The starting design was a 71-residue minibinder directed at an anti-sigma factor from Nocardia. All structures and outcomes described here were computed, and none was measured in an assay.

Target sequence: MTEPEVAVPEVAAPEDAVPEDTVVTVRIPAAAERLPTLPTLRALAVATAVAAGLGARESGEVRDALSRVAEALLTRTVPGSAVDGRLTGRAGTVLVRLQAVTRAGPLPRTAVGAATPSLTHSAAAFRGPFDGTAGGHPTVVDLCWACQE

Starting binder sequence: EITLKVDIYDEDKNDPIEVEITIKSSKKFSKELLGFLFEAFEEFKKESPNSIDTSELKKEYKKLYKKYNKN

Predicted starting complex, target first:
């Protein structure tokens, strides 16, 4: 007998369905530590958080927490390189990856772990070995903020 | 998908810094994202006039807004 429930496996909506993710990417040259670099990231953070369904208080907490990490990263980034950011908003969660080549010391733990009273926050930062071609340490920061309930 | 290149000028004004932003979202949220960006840049420009060229952002925002509302 042919398959009576014909579409069980290829209700292929899953591969198309997770479209509610909002993905924002941004590339900021390190020389842009002046003026509107942080306002840009702050605006993108709010917009991503709203797209993830966070309320106004929660979105402001993400904005402020991300701003502290980005500022710390920008001040450590090798001149002439860039900071690459990827912000993802999905149901109740904001994920951020920042990538740069750094030459100063490690990111301050207070910046990476800035408190967000209305959200669960986790962070991981990885600083690779010195890369002579890049003139610094390839560095990745992963951040997550999620609704508590 | 929307890609924006925004030129940012400091007071020296010799070499603009180009920021590239790519947005992949629903049409509804893309409109909101562009709106947030536009408002943020306009607020910053109150303190630093001529620091940001928002003409492309404004055009993209109006295009999406016009499609769903009368402007």

The binder's second strand paired with a target strand, with backbone hydrogen bonds from binder E20, T22 and K24 to target R27, T25 and V23, respectively. Its first helix laid F29, L33, F36, L37, F41 and F44 against a largely nonpolar target surface running from L35 to A51. Binder I8 rested on target P36, and binder D10 formed a salt bridge with target R34.

All substitutions were in the binder. Each mutant was built on, and compared with, the best design so far, termed the incumbent.

## Mutant 1: I21K/S48V

I21K/S48V was expected to reduce affinity. Binder I21, on the second strand, had packed against target V26 and L44, while loop residue S48 had no stable target contact. The mutant could not be placed on the target with confidence. Burying a charged lysine in a nonpolar site was a plausible cause, although the substitutions were not separated.

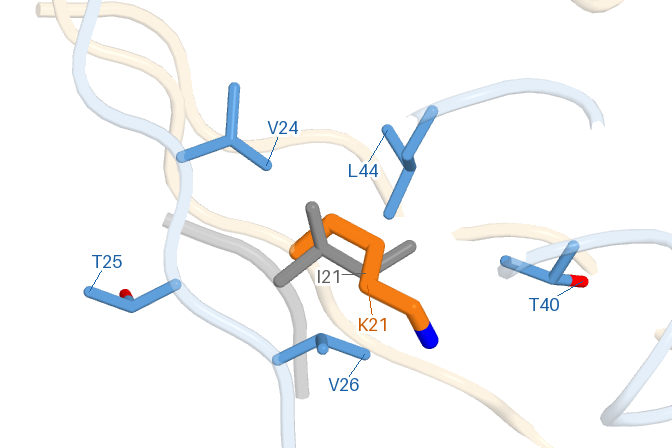
I21K near target V24, V26 and L44, with the old side chain in gray, the new one in orange and target residues in blue. Here and below, any dashes link polar atoms that lie close in one sampled model; the description keeps to bonds found in a majority of the models.

## Mutant 2: V19I

Predicted affinity was essentially unchanged by V19I. On the second strand, valine had only grazed target V26, R27 and I28. The larger isoleucine packed against target T40, and binder I17 gained contact with target R34. The extra methylene seemed to fit without benefit, and the starting design remained the incumbent.

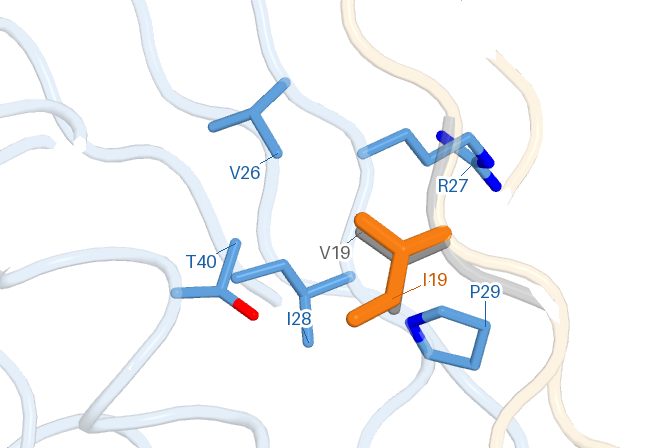
V19I with target V26, R27, I28 and T40.

## Mutant 3: I17L

I17L was expected to leave affinity about the same. Isoleucine at this second-strand position had lain against target P29, A31 and A32, and leucine retained P29 and A31. The site apparently tolerated a differently branched hydrophobic side chain. The substitution was not kept.

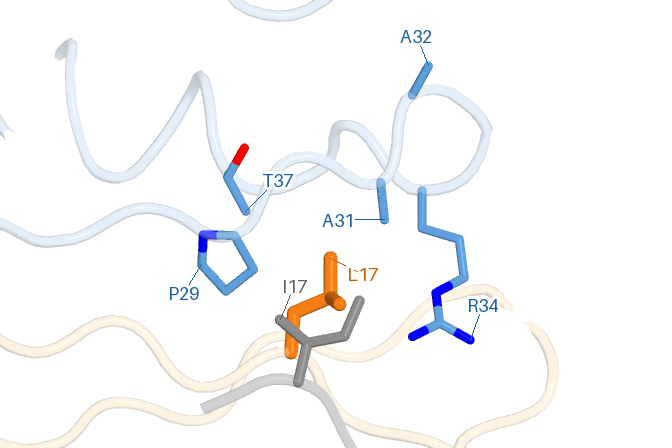
I17L beside target P29, A31 and A32.

## Mutant 4: I21Q

A reduction in affinity was predicted for I21Q. In place of the isoleucine packing on target V26 and L44, glutamine yielded no reliable binding arrangement. This substitution was made alone and added no charge. Together with the lysine mutant, it suggested that the site needed a nonpolar side chain.

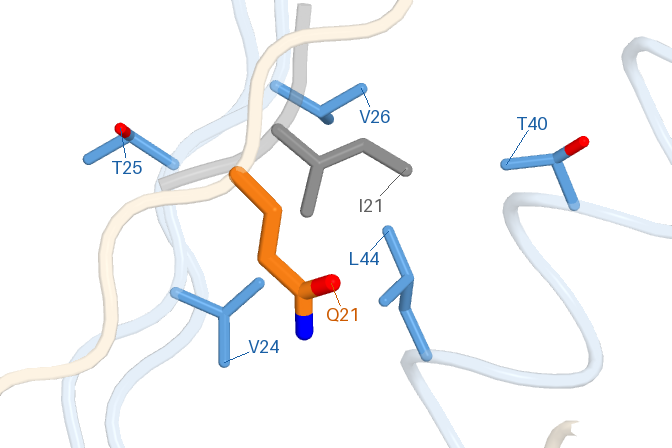
I21Q, laid onto the earlier design's pose, near target V24, V26 and L44.

## Mutant 5: I17M

I17M made no clear difference to expected affinity. Methionine kept target P29 and A31 and reached L35 instead of A32. Binder E11 gained a salt bridge to target R34, while binder D10 stopped packing on R34 and binder I21 lost target L44. These shifts may have offset one another, and the incumbent stood.

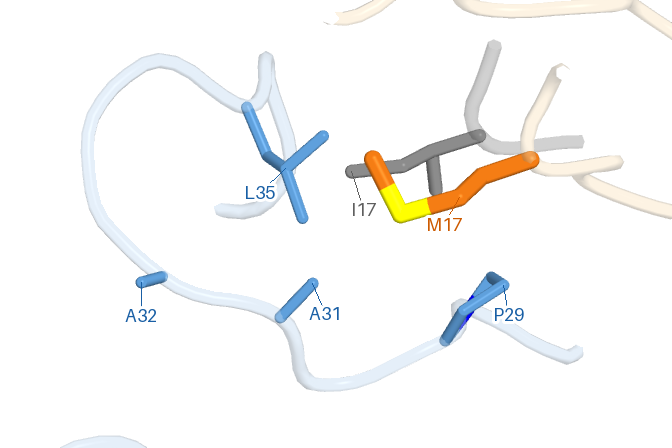
I17M with target P29, A31, A32 and L35.

## Mutant 6: E20R

The charge reversal E20R was expected to have little effect on affinity and was not adopted. Both residues hydrogen-bonded to target R27 through the backbone, although binder I21 lost its packing on target V26. Strand pairing uses main-chain atoms, which probably explained the tolerance of either charge.

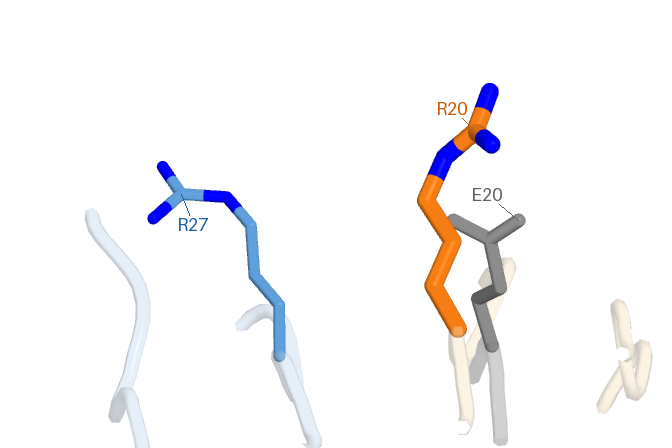
E20R opposite target R27.

## Mutant 7: F29M

F29M was expected to enhance affinity and became the incumbent. At this position in the first helix, both phenylalanine and methionine packed on target A51. The flexible methionine may have fitted more easily than the ring, but the contacts did not account for the gain.

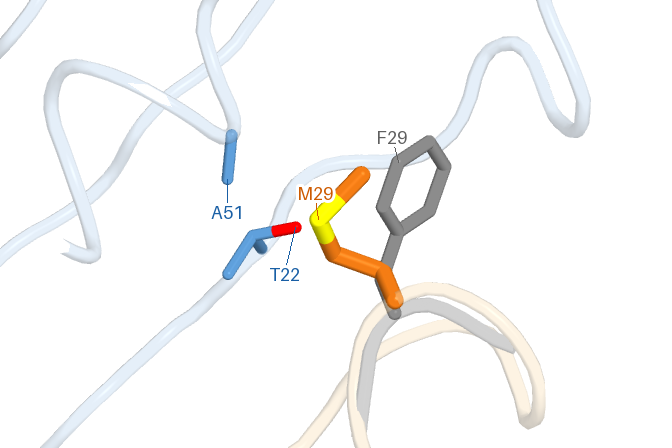
F29M near target T22 and A51, with the old binder laid onto the new pose.

## Mutant 8: S25F/F44L

With S25F/F44L, expected affinity fell. Binder S25, in the loop after the second strand, had packed on and hydrogen-bonded to target T22. Binder F44, in the first helix, had covered target P36 and P39. No dependable pose emerged for the mutant. Replacing a small hydroxyl side chain with a bulky ring could have disturbed the end of the strand pairing, but the smaller leucine might also have contributed.

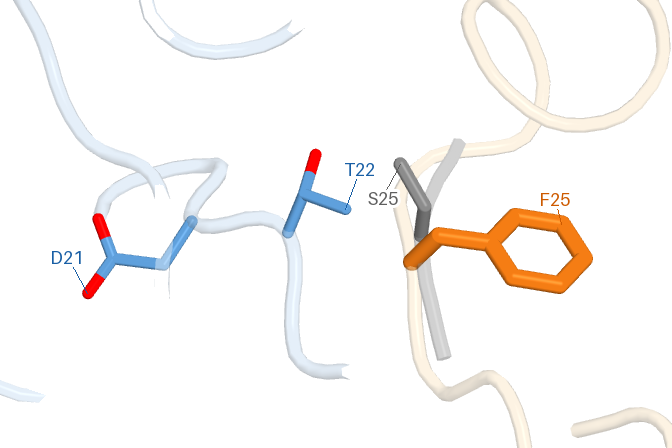
S25F beside target D21 and T22.

## Mutant 9: K13N/L37V

K13N/L37V was predicted to reduce affinity. In the first helix, L37 had packed on target A43 and L44, which the shorter valine scarcely reached. Loop residue K13 had only brushed target A31, and asparagine made no lasting contact. Binder I21 gained target T40. Looser packing between the helices seemed the likelier cause, though it was not tested alone.

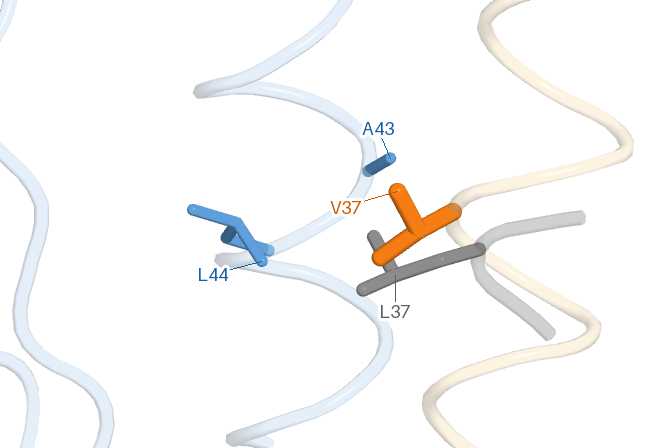
L37V facing target A43 and L44.

## Mutant 10: L33F/F36E

Enhanced affinity was expected from L33F/F36E, and both first-helix substitutions were carried forward. L33 had packed only on target A47, whereas phenylalanine spanned target T22, V24, L44, A47 and T48. At position 36, glutamate lay on target A47 and V50, where phenylalanine had covered V46 and A47. Binder V19 gained target T37, and binder I23 gained target V24.

The new ring appeared to fill the groove between the target's strand and helix, while glutamate could have packed through its methylenes with its charge exposed. Neither substitution could be credited separately.

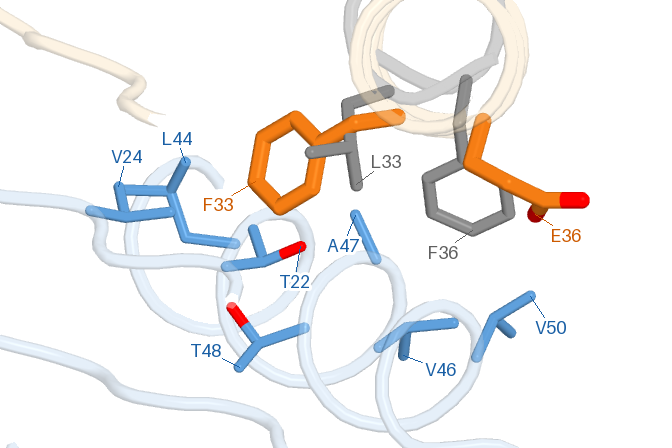
L33F/F36E among target T22, V24, L44, V46, A47, T48 and V50.

## Mutant 11: I17N/T22N

I17N/T22N was expected to reduce affinity. Binder I17 had packed on target P29, A31, R34 and T37, but asparagine only skimmed P29 and A31. Binder N22 preserved the backbone hydrogen bond to target T25, and binder V19 lost target I28. Since leucine and methionine had been tolerated at position 17, lost hydrophobic packing was a reasonable explanation. Asparagine's low strand propensity could also have mattered at either position.

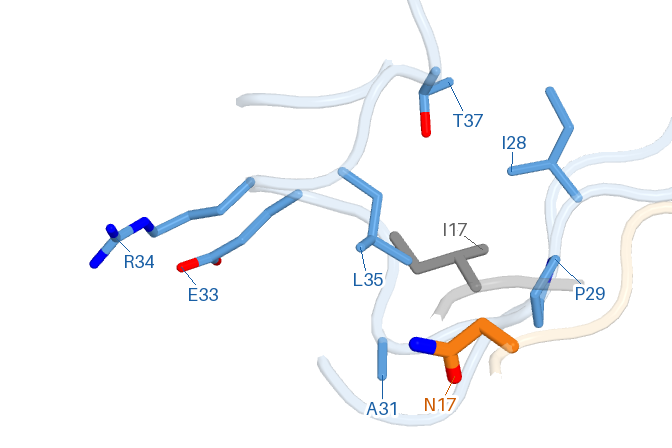
I17N near target P29, A31, R34 and T37.

## Mutant 12: L4V/E20F/F44L

The triple mutant L4V/E20F/F44L was expected to enhance affinity and replaced the incumbent. Position 4, on the first strand, had no persistent target contact before or after, and binder L44 packed on target P39 as phenylalanine had. The binder shifted, so that the backbone at position 20 paired with target T25 instead of R27. Binder I8 moved from target T37 to T40, D10 gained packing on target R34 and L35, and I17 left target P29 and A31.

The new seating may have underlain the gain, but could not be traced to one substitution. The presence of F44L here made S25F the stronger suspect in mutant 8.

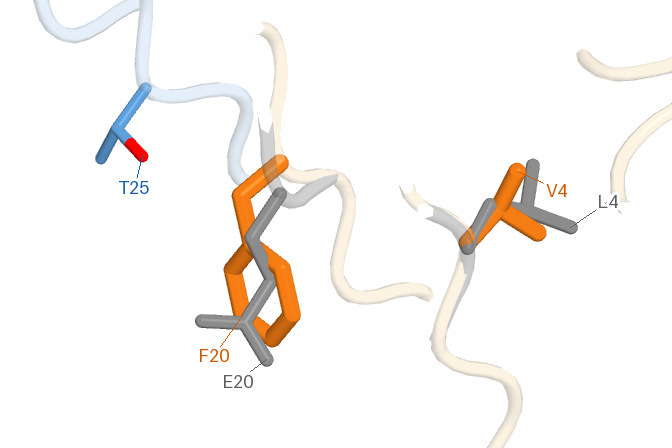
E20F and L4V with target T25, the old binder laid onto the new pose.

## Mutant 13: K5E/V19I/M29H

A large reduction in affinity was expected for K5E/V19I/M29H. Binder V19 had packed on target V26 and L44, whereas isoleucine made only marginal contact with target V26, R27 and T40. Histidine replaced methionine's packing on target A51 with glancing contacts to target E20, T22 and A51, and binder D10 lost target L35. First-strand position 5 made no stable target contact with either charge. The interface appeared to loosen at several points, with no single cause identifiable.

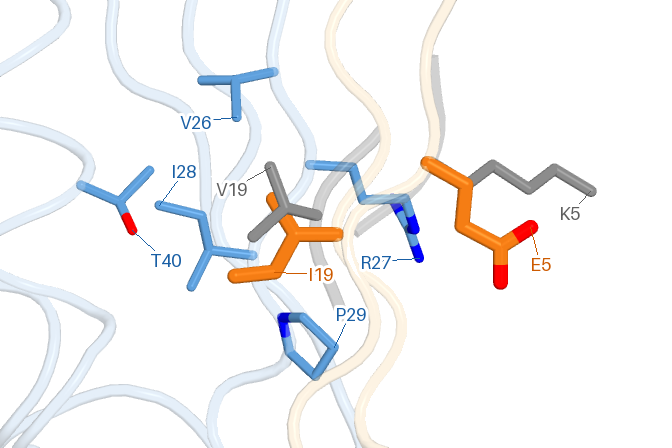
V19I and K5E with target V26, R27, I28 and T40, the old binder laid onto the new pose.

## Mutant 14: T3I/F20E

T3I/F20E left predicted affinity about level and was not retained. Position 3, on the first strand, had no regular target contact in either form. The restored glutamate kept the backbone hydrogen bond to target T25. This again suggested that the side chain at position 20 mattered little, and that its ring had not driven the gain in mutant 12.

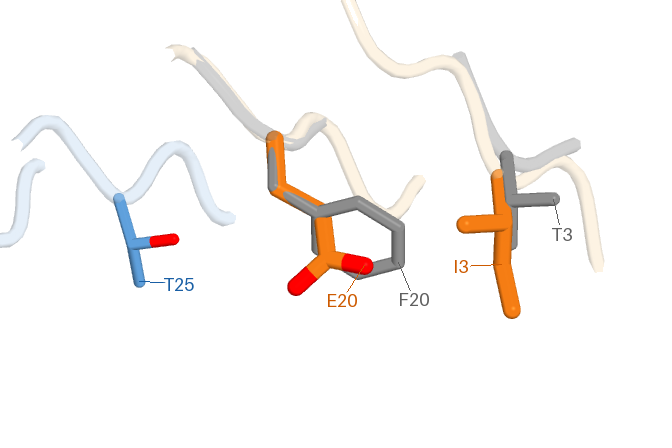
F20E and T3I with target T25.

## Mutant 15: D10V/D12F

D10V/D12F was expected to reduce affinity sharply. Both loop aspartates had formed salt bridges with target R34, and D10 had also packed on target R34 and L35. With hydrophobic residues in their place, the binder could not be positioned reliably. The loss probably reflected removal of the arginine's acidic partners, although a change in loop shape was also possible.

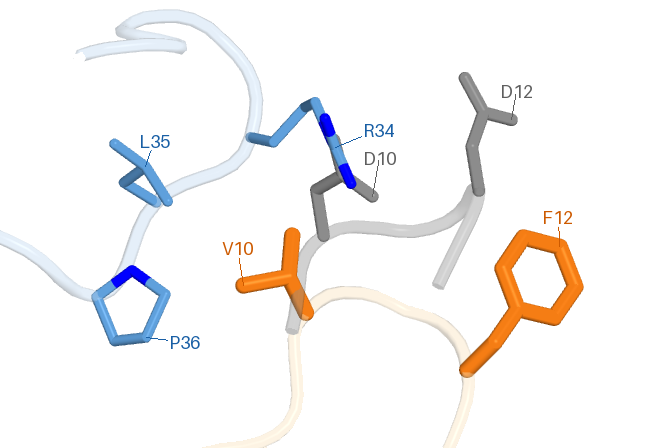
D10V/D12F near target R34, L35 and P36.

## Mutant 16: T22L/M29S

For T22L/M29S, the prediction was enhanced affinity, and this mutant became the incumbent. Binder L22 kept the backbone hydrogen bond that threonine had made with target V23. Serine exchanged methionine's packing on target A51 for a hydrogen bond to that residue's backbone. Binder S25 gained a hydrogen bond to the backbone of target D21, while binder D15 lost a salt bridge to target R27. The smaller serine may have let this end of the binder settle closer, but its effect was not separated from that of leucine.

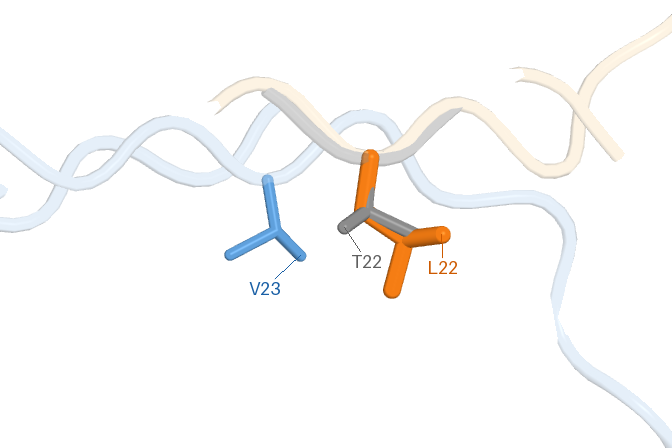
T22L opposite target V23, with the old binder laid onto the new pose.

## Mutant 17: D12F/E18A/F20E

Expected affinity dropped steeply with D12F/E18A/F20E. Binder D12 had formed a salt bridge with target R34, and binder E18 and F20 had paired through the backbone with target R27 and T25. The mutant had no trustworthy pose. F20E had been tolerated earlier, whereas D12F had appeared in another large loss, which pointed toward the missing aspartate. A contribution from E18A, which could have weakened the strand, was not excluded.

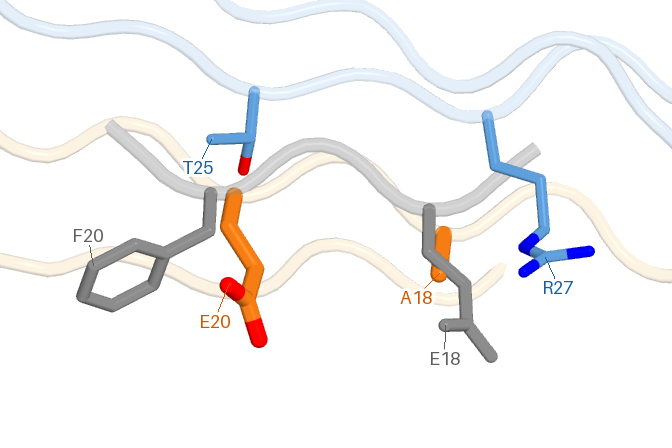
F20E and E18A opposite target T25 and R27.

## Mutant 18: V19I/S29H

V19I/S29H was expected to leave affinity largely unaltered, and the incumbent was kept. Isoleucine packed on target V26 and L44 as valine had, and histidine packed on target A51 in place of serine's hydrogen bond. Binder L44 and N50 gained packing on target P36, N50 hydrogen-bonded to the backbone of target R34, and binder A40 lost target A43.

The serine hydrogen bond therefore seemed dispensable. Because I19 and H29 were tolerated here, the loss in mutant 13 may have involved K5E or the different background.

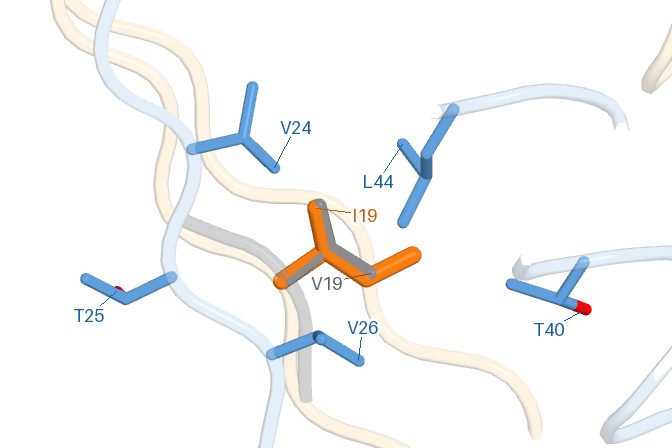
V19I among target V24, V26, T40 and L44.

## The final design

The best design overall was mutant 16, which carried L4V/E20F/T22L/F29S/L33F/F36E/F44L relative to the start. It was expected to enhance affinity greatly over the starting design, and its interface was modelled with confidence.

Final binder sequence: EITVKVDIYDEDKNDPIEVFILIKSSKKSSKEFLGELFEAFEELKKESPNSIDTSELKKEYKKLYKKYNKN

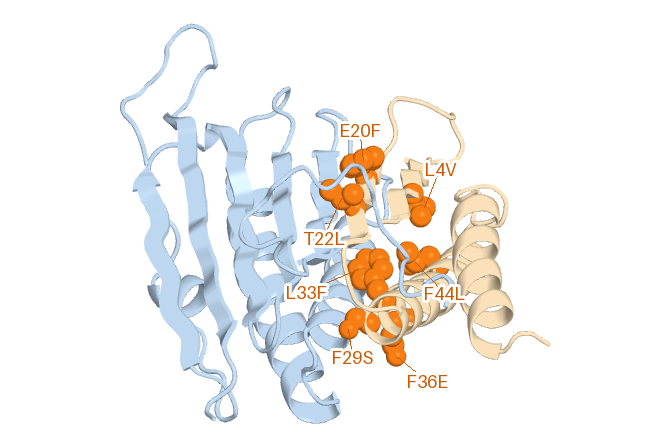
The final complex, with the target in pale blue, the binder in pale orange and side chains that differ from the start as orange spheres.

## What the predictions favored

The predictions favored a binder strand paired with the target's edge strand, with binder positions 18, 20, 22 and 24 bonded to the backbone of target R27, T25, V23 and D21. Position 20 accepted acidic, basic or aromatic side chains. The intervening positions favored aliphatic residues: I17 on target L35, P36, T37 and T40, valine or isoleucine at 19 on target V26 and L44, and I21 on target V24.

On the binder's helix, the preferred arrangement placed a large hydrophobe, F33, between the target's strand and helix, with L37 on target A43, L44 and A47 and F41 on target T40 and A43. Positions 29 and 36 tolerated polar residues, and leucine sufficed at 44. In the loops, the predictions favored keeping D10 and D12 beside target R34, and a small hydrogen-bonding residue, S25, beside target D21 and T22.

The clearest change to avoid was a polar residue at binder position 21. On evidence from combined substitutions only, the predictions also disfavored hydrophobic replacements for the loop aspartates, asparagine at 17, a bulky residue at 25 and a shorter side chain at 37.